# Tuning a nanobody against a bacterial DUF2442 protein

The starting design was a 120-residue nanobody set against a bacterial DUF2442 domain-containing protein.

Target sequence: MTSSPIDLSFVRAKEVRFSDETLVVELADGRILTVPIQWYPRLAYATPTERAGWQLIGRGEGISWPDLDEDLSVEGLLVGRRSGEIP

Starting nanobody: QVQLQESGGGLVQPGGSLRLSCAASGLIDNILEMSWYRQAPGKERELVATTQVITGINQYADSVKGRFTISRDNAKNTVSLQMNSLKPEDTAVYYCNLLRLAGRILEDYWGQGTQVTVSS

Computed backbone of the complex, before any changes:
């Protein structure tokens, strides 16, 4: 079957939610990306209100939580990049 | 190149079960995820289930949670979808998808699909 290649720099988040101790990111192409929330201690220890305060940056290249001073890139999430902070 | 071969589709009564399989071959390094999608006539293709290789986390569409289970056999590069308590609404062509990373390029591959029909 044919592939549909795309450079990582063109991948975009559309929406973010939290479920079952996971960060769930819907990508613009409809794909769902799920990572353990514990990979990102600032998110893991945040309140539901703080977690809900996400906003897209770079037209979806990244996700920011200004109240937590936490930014994540979609590229990093895809390749399994974690926070360097100890939980 | 990657080739995907689905199998296990068929005709089943409501309440029945089927197990779909998807075997991957070719250049199958750096797999990020394998997924099942489905498409019923006149509808858009929708995600059914995903297994993410790096995290081991599985994700399901709400309509199939509790009834379908995705699993991956690392040794055989095979992903399966166990479908229990099947409903007429599950009737569709089911497609396997594999996402891999080649350098900085995401490549996704699709199988040809396998028909699942649930009718009394």
């Amino acid at each position: 079957m044919t592939s549909s290649p795309i450079d990582l720099s063109f991948v975009r988040a559309k929406e973010v939610r939290f479920s079952d101790e996971t960060l769930v990111v819907e990508l613009a192409d409809g794909r769902i990306l799920t990572v353990p929330i514990q990979w990102y201690p600032r998110l893991a220890y945040a309140t539901p209100t703080e977690r809900a305060g996400w906003q897209l940056i770079g037209r979806g290249e990244g996700i920011s939580w200004p109240d937590l001073d936490e930014d994540l890139s979609v590229e990093g999430l895809l390749v399994g990049r974690r926070s360097g902070e100890i939980p | 190149q990657v080739q995907l071969q689905e199998s296990g589709g068929g005709l089943v009564q409501p309440g029945g079960s089927l197990r779909l399989s998807c075997a991957a071959s070719g250049l199958i390094d750096n797999i990020l995820e394998m997924s099942w999608y489905r498409q019923a006539p006149g509808k858009e293709r929708e995600l059914v289930a995903t297994t993410q290789v790096i995290t081991g986390i599985n994700q399901y569409a709400d309509s199939v949670k509790g009834r379908f289970t995705i699993s991956r056999d690392n040794a055989k590069n095979t992903v399966s979808l166990q479908m229990n308590s099947l409903k007429p609404e599950d009737t569709a062509v089911y497609y396997c998808n594999l996402l891999r990373l080649a350098g900085r390029i995401l490549e996704d591959y699709w199988g040809q699909g396998t028909q699942v029909t649930v009718s009394s």

Numbering runs sequentially along each chain and follows no antibody scheme. All structures and binding outcomes here came from computation, and none was measured.

The nanobody laid CDR3 along the target's N-terminal stretch. Its Arg104 and Leu106 made backbone hydrogen bonds to target Leu8 and Ile6, and Arg104 also formed salt bridges with target Asp7 and Glu75. CDR2 covered the target strand from Ile32 to Pro36, reaching Trp39, Val79 and Gly80. Between these patches, target Arg31 was surrounded by the binder's Glu33, Asn97, Leu99 and Asp108.

## 1. Glu33 to Ile

Judged against the starting design, the Glu33 to Ile mutant had a firmer predicted hold. This CDR1 residue gave up its salt bridge with target Arg31 but still lay against it, and neighbouring binder Leu32 picked up target Leu78. Binder Gln52 lost packing against target Leu33 and Thr34, and Gln59 its hydrogen bond to Thr34. The charge was apparently dispensable, perhaps because Asp108 also paired with Arg31. Ile33 was carried forward.

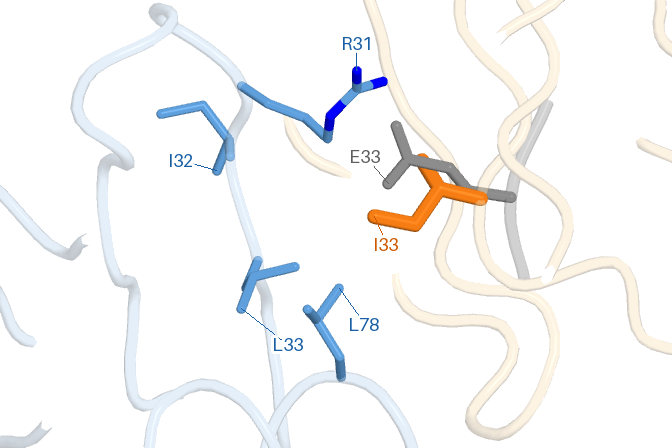
Glu33 to Ile beside target Arg31, Ile32, Leu33 and Leu78, with the old side chain gray, the new one orange and the target blue. Throughout, dashed lines are the polar contacts of just the one model drawn; some don't hold up in repeat predictions, and the text doesn't count them.

## 2. Arg104 to Tyr

In CDR3, Arg104 was changed to Tyr, and predicted binding declined sharply. The salt bridges to target Asp7 and Glu75 went, as did the backbone bond to Leu8, and tyrosine only grazed the surface. Binder Leu101 and Ile105 also lost contacts, which a recovery in CDR2 did not offset. A neutral ring seemed a poor substitute for a long cation between acids.

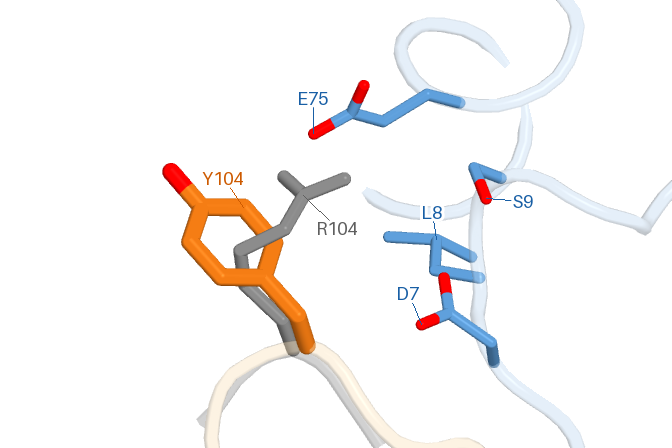
Arg104 to Tyr, with target Asp7, Leu8, Ser9 and Glu75.

## 3. Leu99 to Phe and Asp108 to Phe

Swapping Leu99 and Asp108 both to Phe looked, in the model, like a long step backward. These CDR3 residues had given target Arg31 a nonpolar contact and a salt bridge, respectively; the mutant could not be placed reliably. Crowding or lost charge could be responsible, and neither swap can be blamed alone.

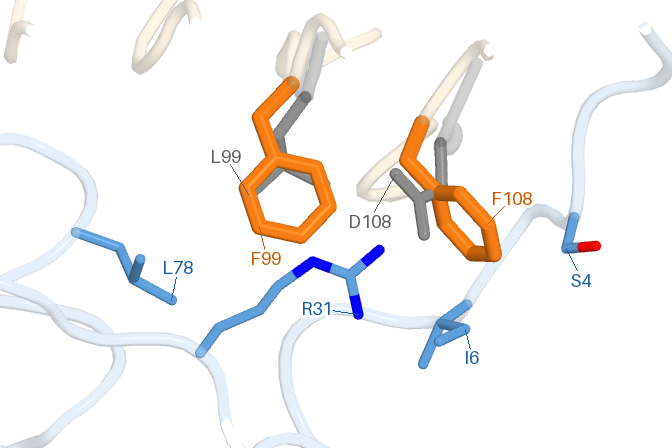
Leu99 to Phe and Asp108 to Phe, with target Ser4, Ile6, Arg31 and Leu78.

## 4. Ile33 to Thr

The Ile33 to Thr mutant's predicted grip was far looser than that of the best design so far. Isoleucine had rested against target Arg31, but with threonine no dependable binding arrangement emerged. Threonine may be too short to cover the arginine as glutamate and isoleucine had.

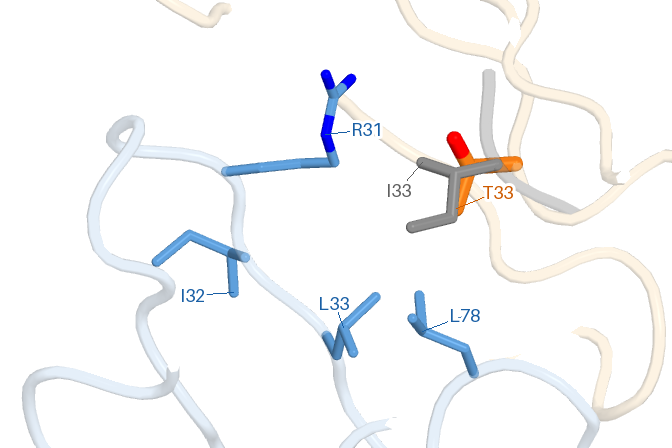
Ile33 to Thr, with target Arg31, Ile32, Leu33 and Leu78.

## 5. Asn97 to Asp

Against the best design so far, Asn97 to Asp left the computed hold about the same. At the base of CDR3, a hydrogen bond to target Arg31 became a salt bridge. With binder Asp108 already there, another acid may have barely repaid the cost of shedding its water. Asn97 stayed.

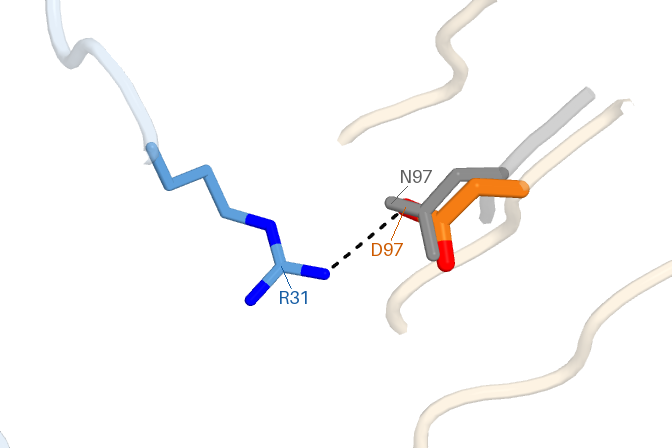
Asn97 to Asp, with target Arg31.

## 6. Leu106 to Ile

Changing Leu106 to Ile brought a steep decline in predicted binding. This CDR3 residue kept its backbone bond to target Ile6 and its contact with Leu8, but no longer nestled against Ile6. Further off, binder Leu47 and Thr55 lost target Ile32 and Pro36. The isomers are similarly greasy, so the position of the branch probably mattered.

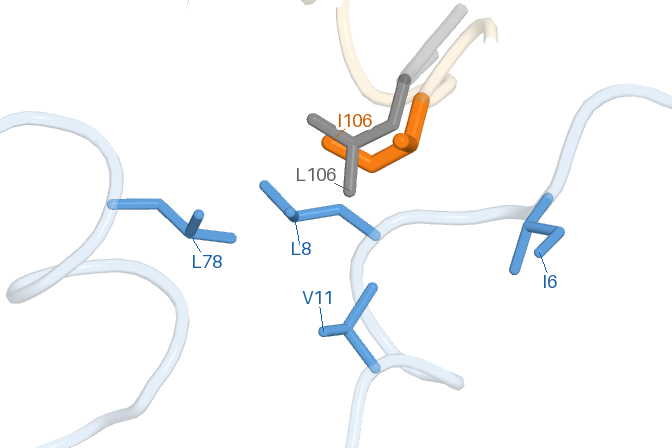
Leu106 to Ile, with target Ile6, Leu8, Val11 and Leu78.

## 7. Ile33 to Gln and Ile57 to Leu

The mutant combining Ile33 to Gln with Ile57 to Leu looked like an improvement in the prediction. Gln33 still lay along target Arg31 and added a hydrogen bond to the backbone of target Ile32. In CDR2, Leu57 kept target Thr22, Val35 and Pro36 but released Thr34, while binder Leu32 and Ile54 lost target Leu78 and Val79. An amide suits an exposed backbone, but the credit cannot be divided between the swaps. Both were carried forward.

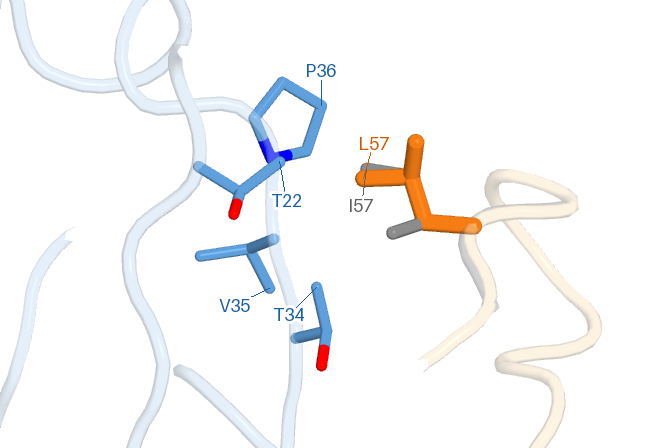
Ile57 to Leu, with target Thr22, Thr34, Val35 and Pro36.

## 8. Leu106 to Phe

With Leu106 swapped to Phe, the modelled grip was looser than before. The ring reached target Leu78 and Val79 but lost side-chain contact with Ile6. Binder Leu101 left target Leu8, and Arg104 lost its Asp7 salt bridge and Leu8 backbone bond. The extra bulk seems to have unseated the loop.

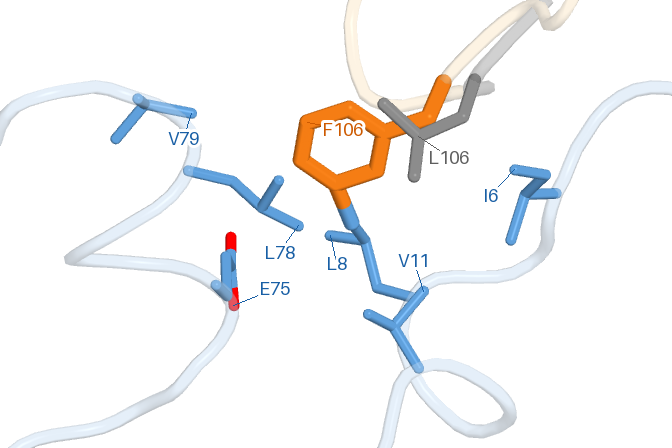
Leu106 to Phe, with target Ile6, Leu8, Val11, Glu75, Leu78 and Val79.

## 9. Arg104 to Ser

Compared with the best design so far, the Arg104 to Ser mutant had a weaker predicted hold. Serine preserved the backbone bond to target Leu8 but could not pair with Asp7 or Glu75. No other contact changed, which suggests that those salt bridges contributed in their own right.

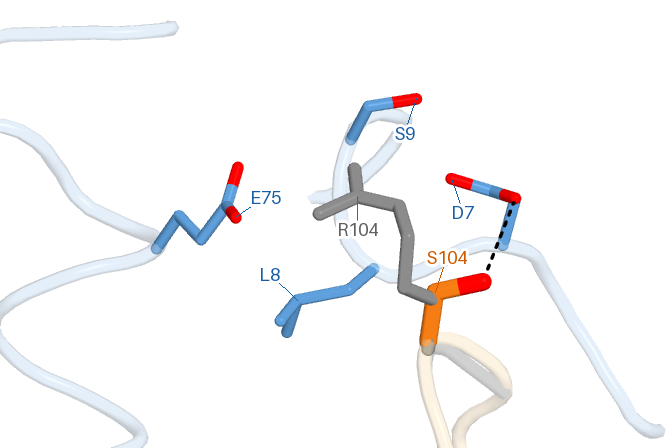
Arg104 to Ser, with target Asp7, Leu8, Ser9 and Glu75.

## 10. Thr50 to Phe

In CDR2, Thr50 became Phe, and computed binding declined. Threonine had hardly brushed target Ile32, whereas the ring sat against Thr34. The contacts do not explain the decline.

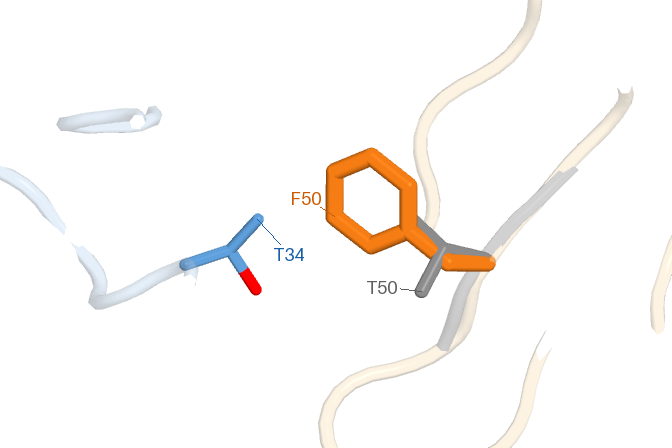
Thr50 to Phe beside target Thr34, with the old binder laid onto the new pose.

## 11. Asp108 to Thr

Honestly, the Asp108 to Thr mutant looked like a wash in the model. The salt bridge with target Arg31 became a hydrogen bond, and a backbone bond to target Ser3 went. A small polar partner was apparently enough for the arginine. Asp108 stayed.

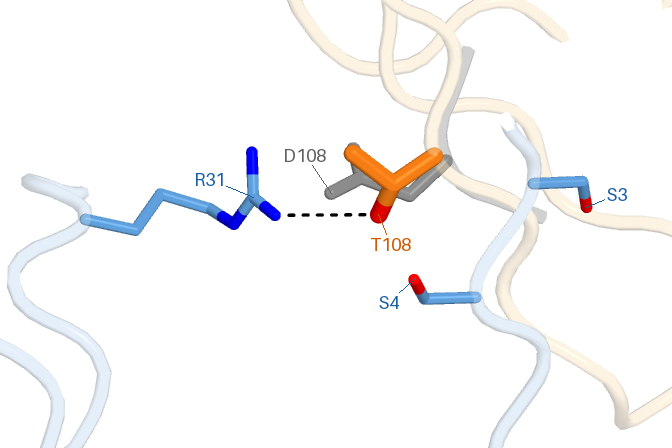
Asp108 to Thr, with target Ser3, Ser4 and Arg31.

## 12. Arg104 to His and Leu106 to Met

With Arg104 to His and Leu106 to Met together, the predicted grip was much looser. Both backbone bonds survived, and methionine added target Val11 and Leu78 to Ile6 and Leu8. Histidine, shorter and mostly uncharged, made no salt bridge to target Asp7 or Glu75. That loss fits the earlier swaps at 104, though methionine's share is unknown.

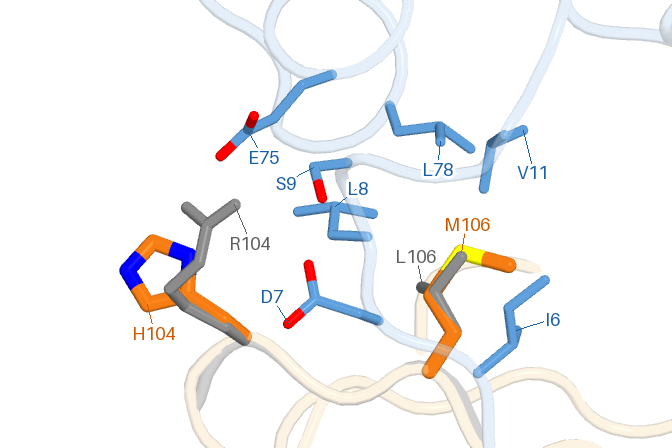
Arg104 to His and Leu106 to Met, with target Ile6, Asp7, Leu8, Ser9, Val11, Glu75 and Leu78.

## 13. Leu106 to Asp

Set against the best design so far, Leu106 to Asp gave a far weaker computed hold. Leucine had sat against target Ile6 and Leu8; with aspartate, the binder's placement became uncertain. Burying a carboxylate among nonpolar side chains was probably too costly.

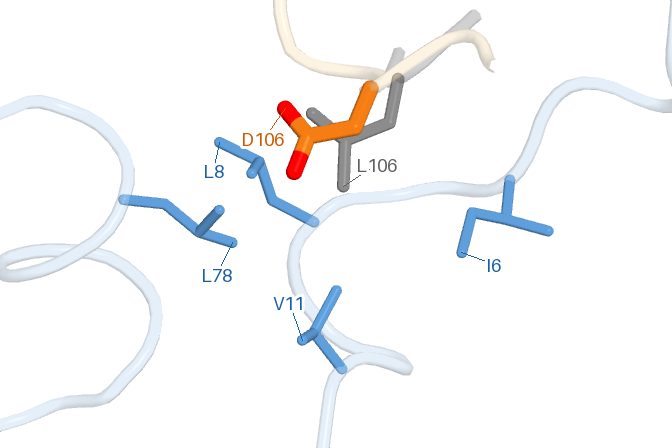
Leu106 to Asp, laid onto the earlier design's pose, with target Ile6, Leu8, Val11 and Leu78.

## 14. Asn97 to Tyr

Asn97 was changed to Tyr, with essentially no change in predicted binding. By this stage the asparagine had no consistent target contact, and tyrosine merely skimmed target Arg31. As with aspartate, the position seemed tolerant, and Asn97 stayed.

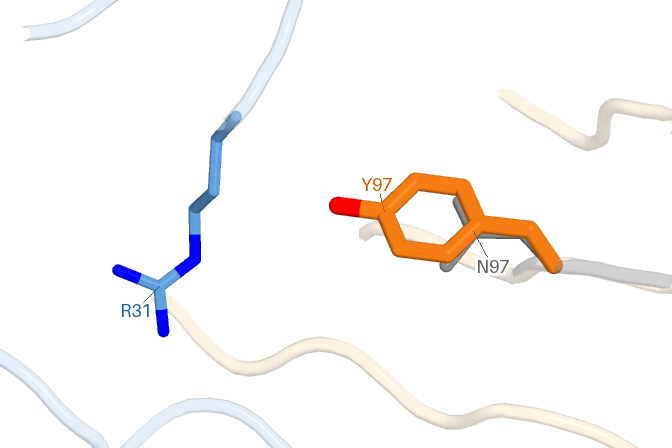
Asn97 to Tyr beside target Arg31, with the old binder laid onto the new pose.

## 15. Leu101 to Tyr

The Leu101 to Tyr mutant looked like a large step backward in the prediction. This CDR3 side chain moved from target Leu8 to Val79, and binder Arg104 and Ile105 both lost target Asp7. New contacts from binder Gln3 and Leu32 to target Met1 and Leu78 did not compensate. Again, a ring appeared to disturb the loop's fit.

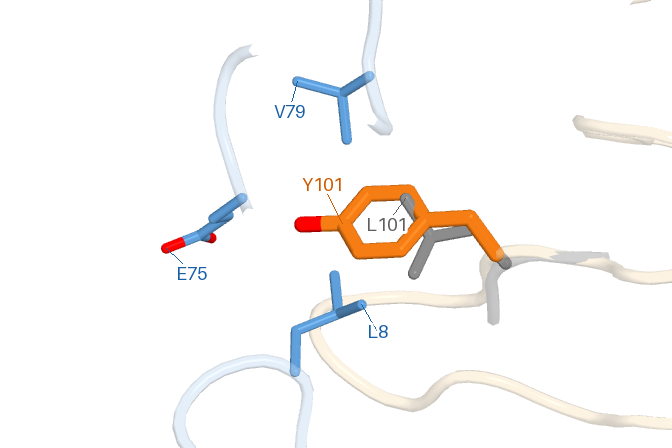
Leu101 to Tyr, with target Leu8, Glu75 and Val79.

## 16. Gln52 to Asp

The Gln52 to Asp mutant's predicted grip was tighter than before. This CDR2 residue kept its hydrogen bond to the backbone of target Thr34. Meanwhile binder Gln33 gained a hydrogen bond to target Arg31, and Ile54 settled against target Val79 and Gly80. The shorter side chain may have let the neighbouring loops sit closer. Asp52 was kept.

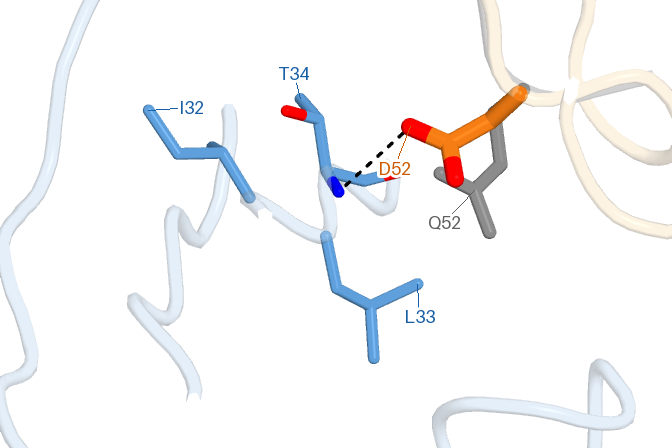
Gln52 to Asp, with target Ile32, Leu33 and Thr34.

## The resulting design

The best design overall carried Gln33, Asp52 and Leu57. It was predicted to bind far better than the start, with a confidently modelled interface, although binder Lys65 lay near the like charge of target Arg17.

Final nanobody: QVQLQESGGGLVQPGGSLRLSCAASGLIDNILQMSWYRQAPGKERELVATTDVITGLNQYADSVKGRFTISRDNAKNTVSLQMNSLKPEDTAVYYCNLLRLAGRILEDYWGQGTQVTVSS

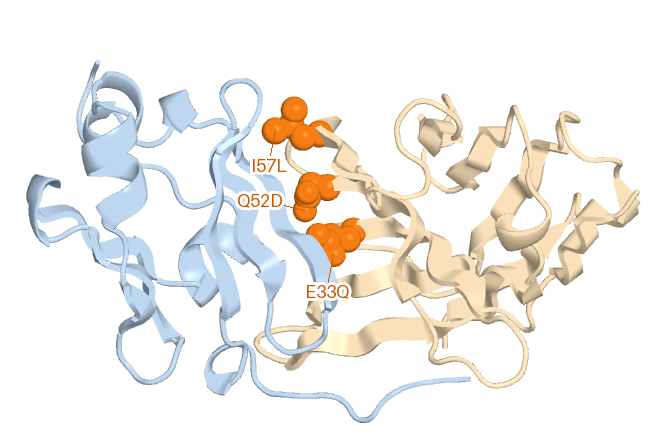
The whole final complex, with the target pale blue, the binder pale orange and the side chains that differ from the start as orange spheres.

## What this target wants

The predictions favored a CDR3 paired backbone to backbone with target Ile6 and Leu8. They preferred arginine at binder position 104, bridging target Asp7 and Glu75, and leucines at 101 and 106 against the nonpolar patch around target Leu8.

Around target Arg31, reach and hydrogen bonding appeared to count for more than charge. The favored design had glutamine at binder position 33, while 97 was permissive and 108 accepted aspartate or threonine. Along the target strand, the models favored a short hydrogen-bond acceptor at binder position 52 for the Thr34 backbone, with aliphatic side chains at 54 and 57, though Leu57 was never tested alone.

The predictions argued against aromatic rings at binder positions 50, 101, 104 and 106, paired phenylalanines at 99 and 108, and threonine at 33. Above all, they disfavored removing the positive charge at 104 or placing an acid or a beta-branched side chain at 106.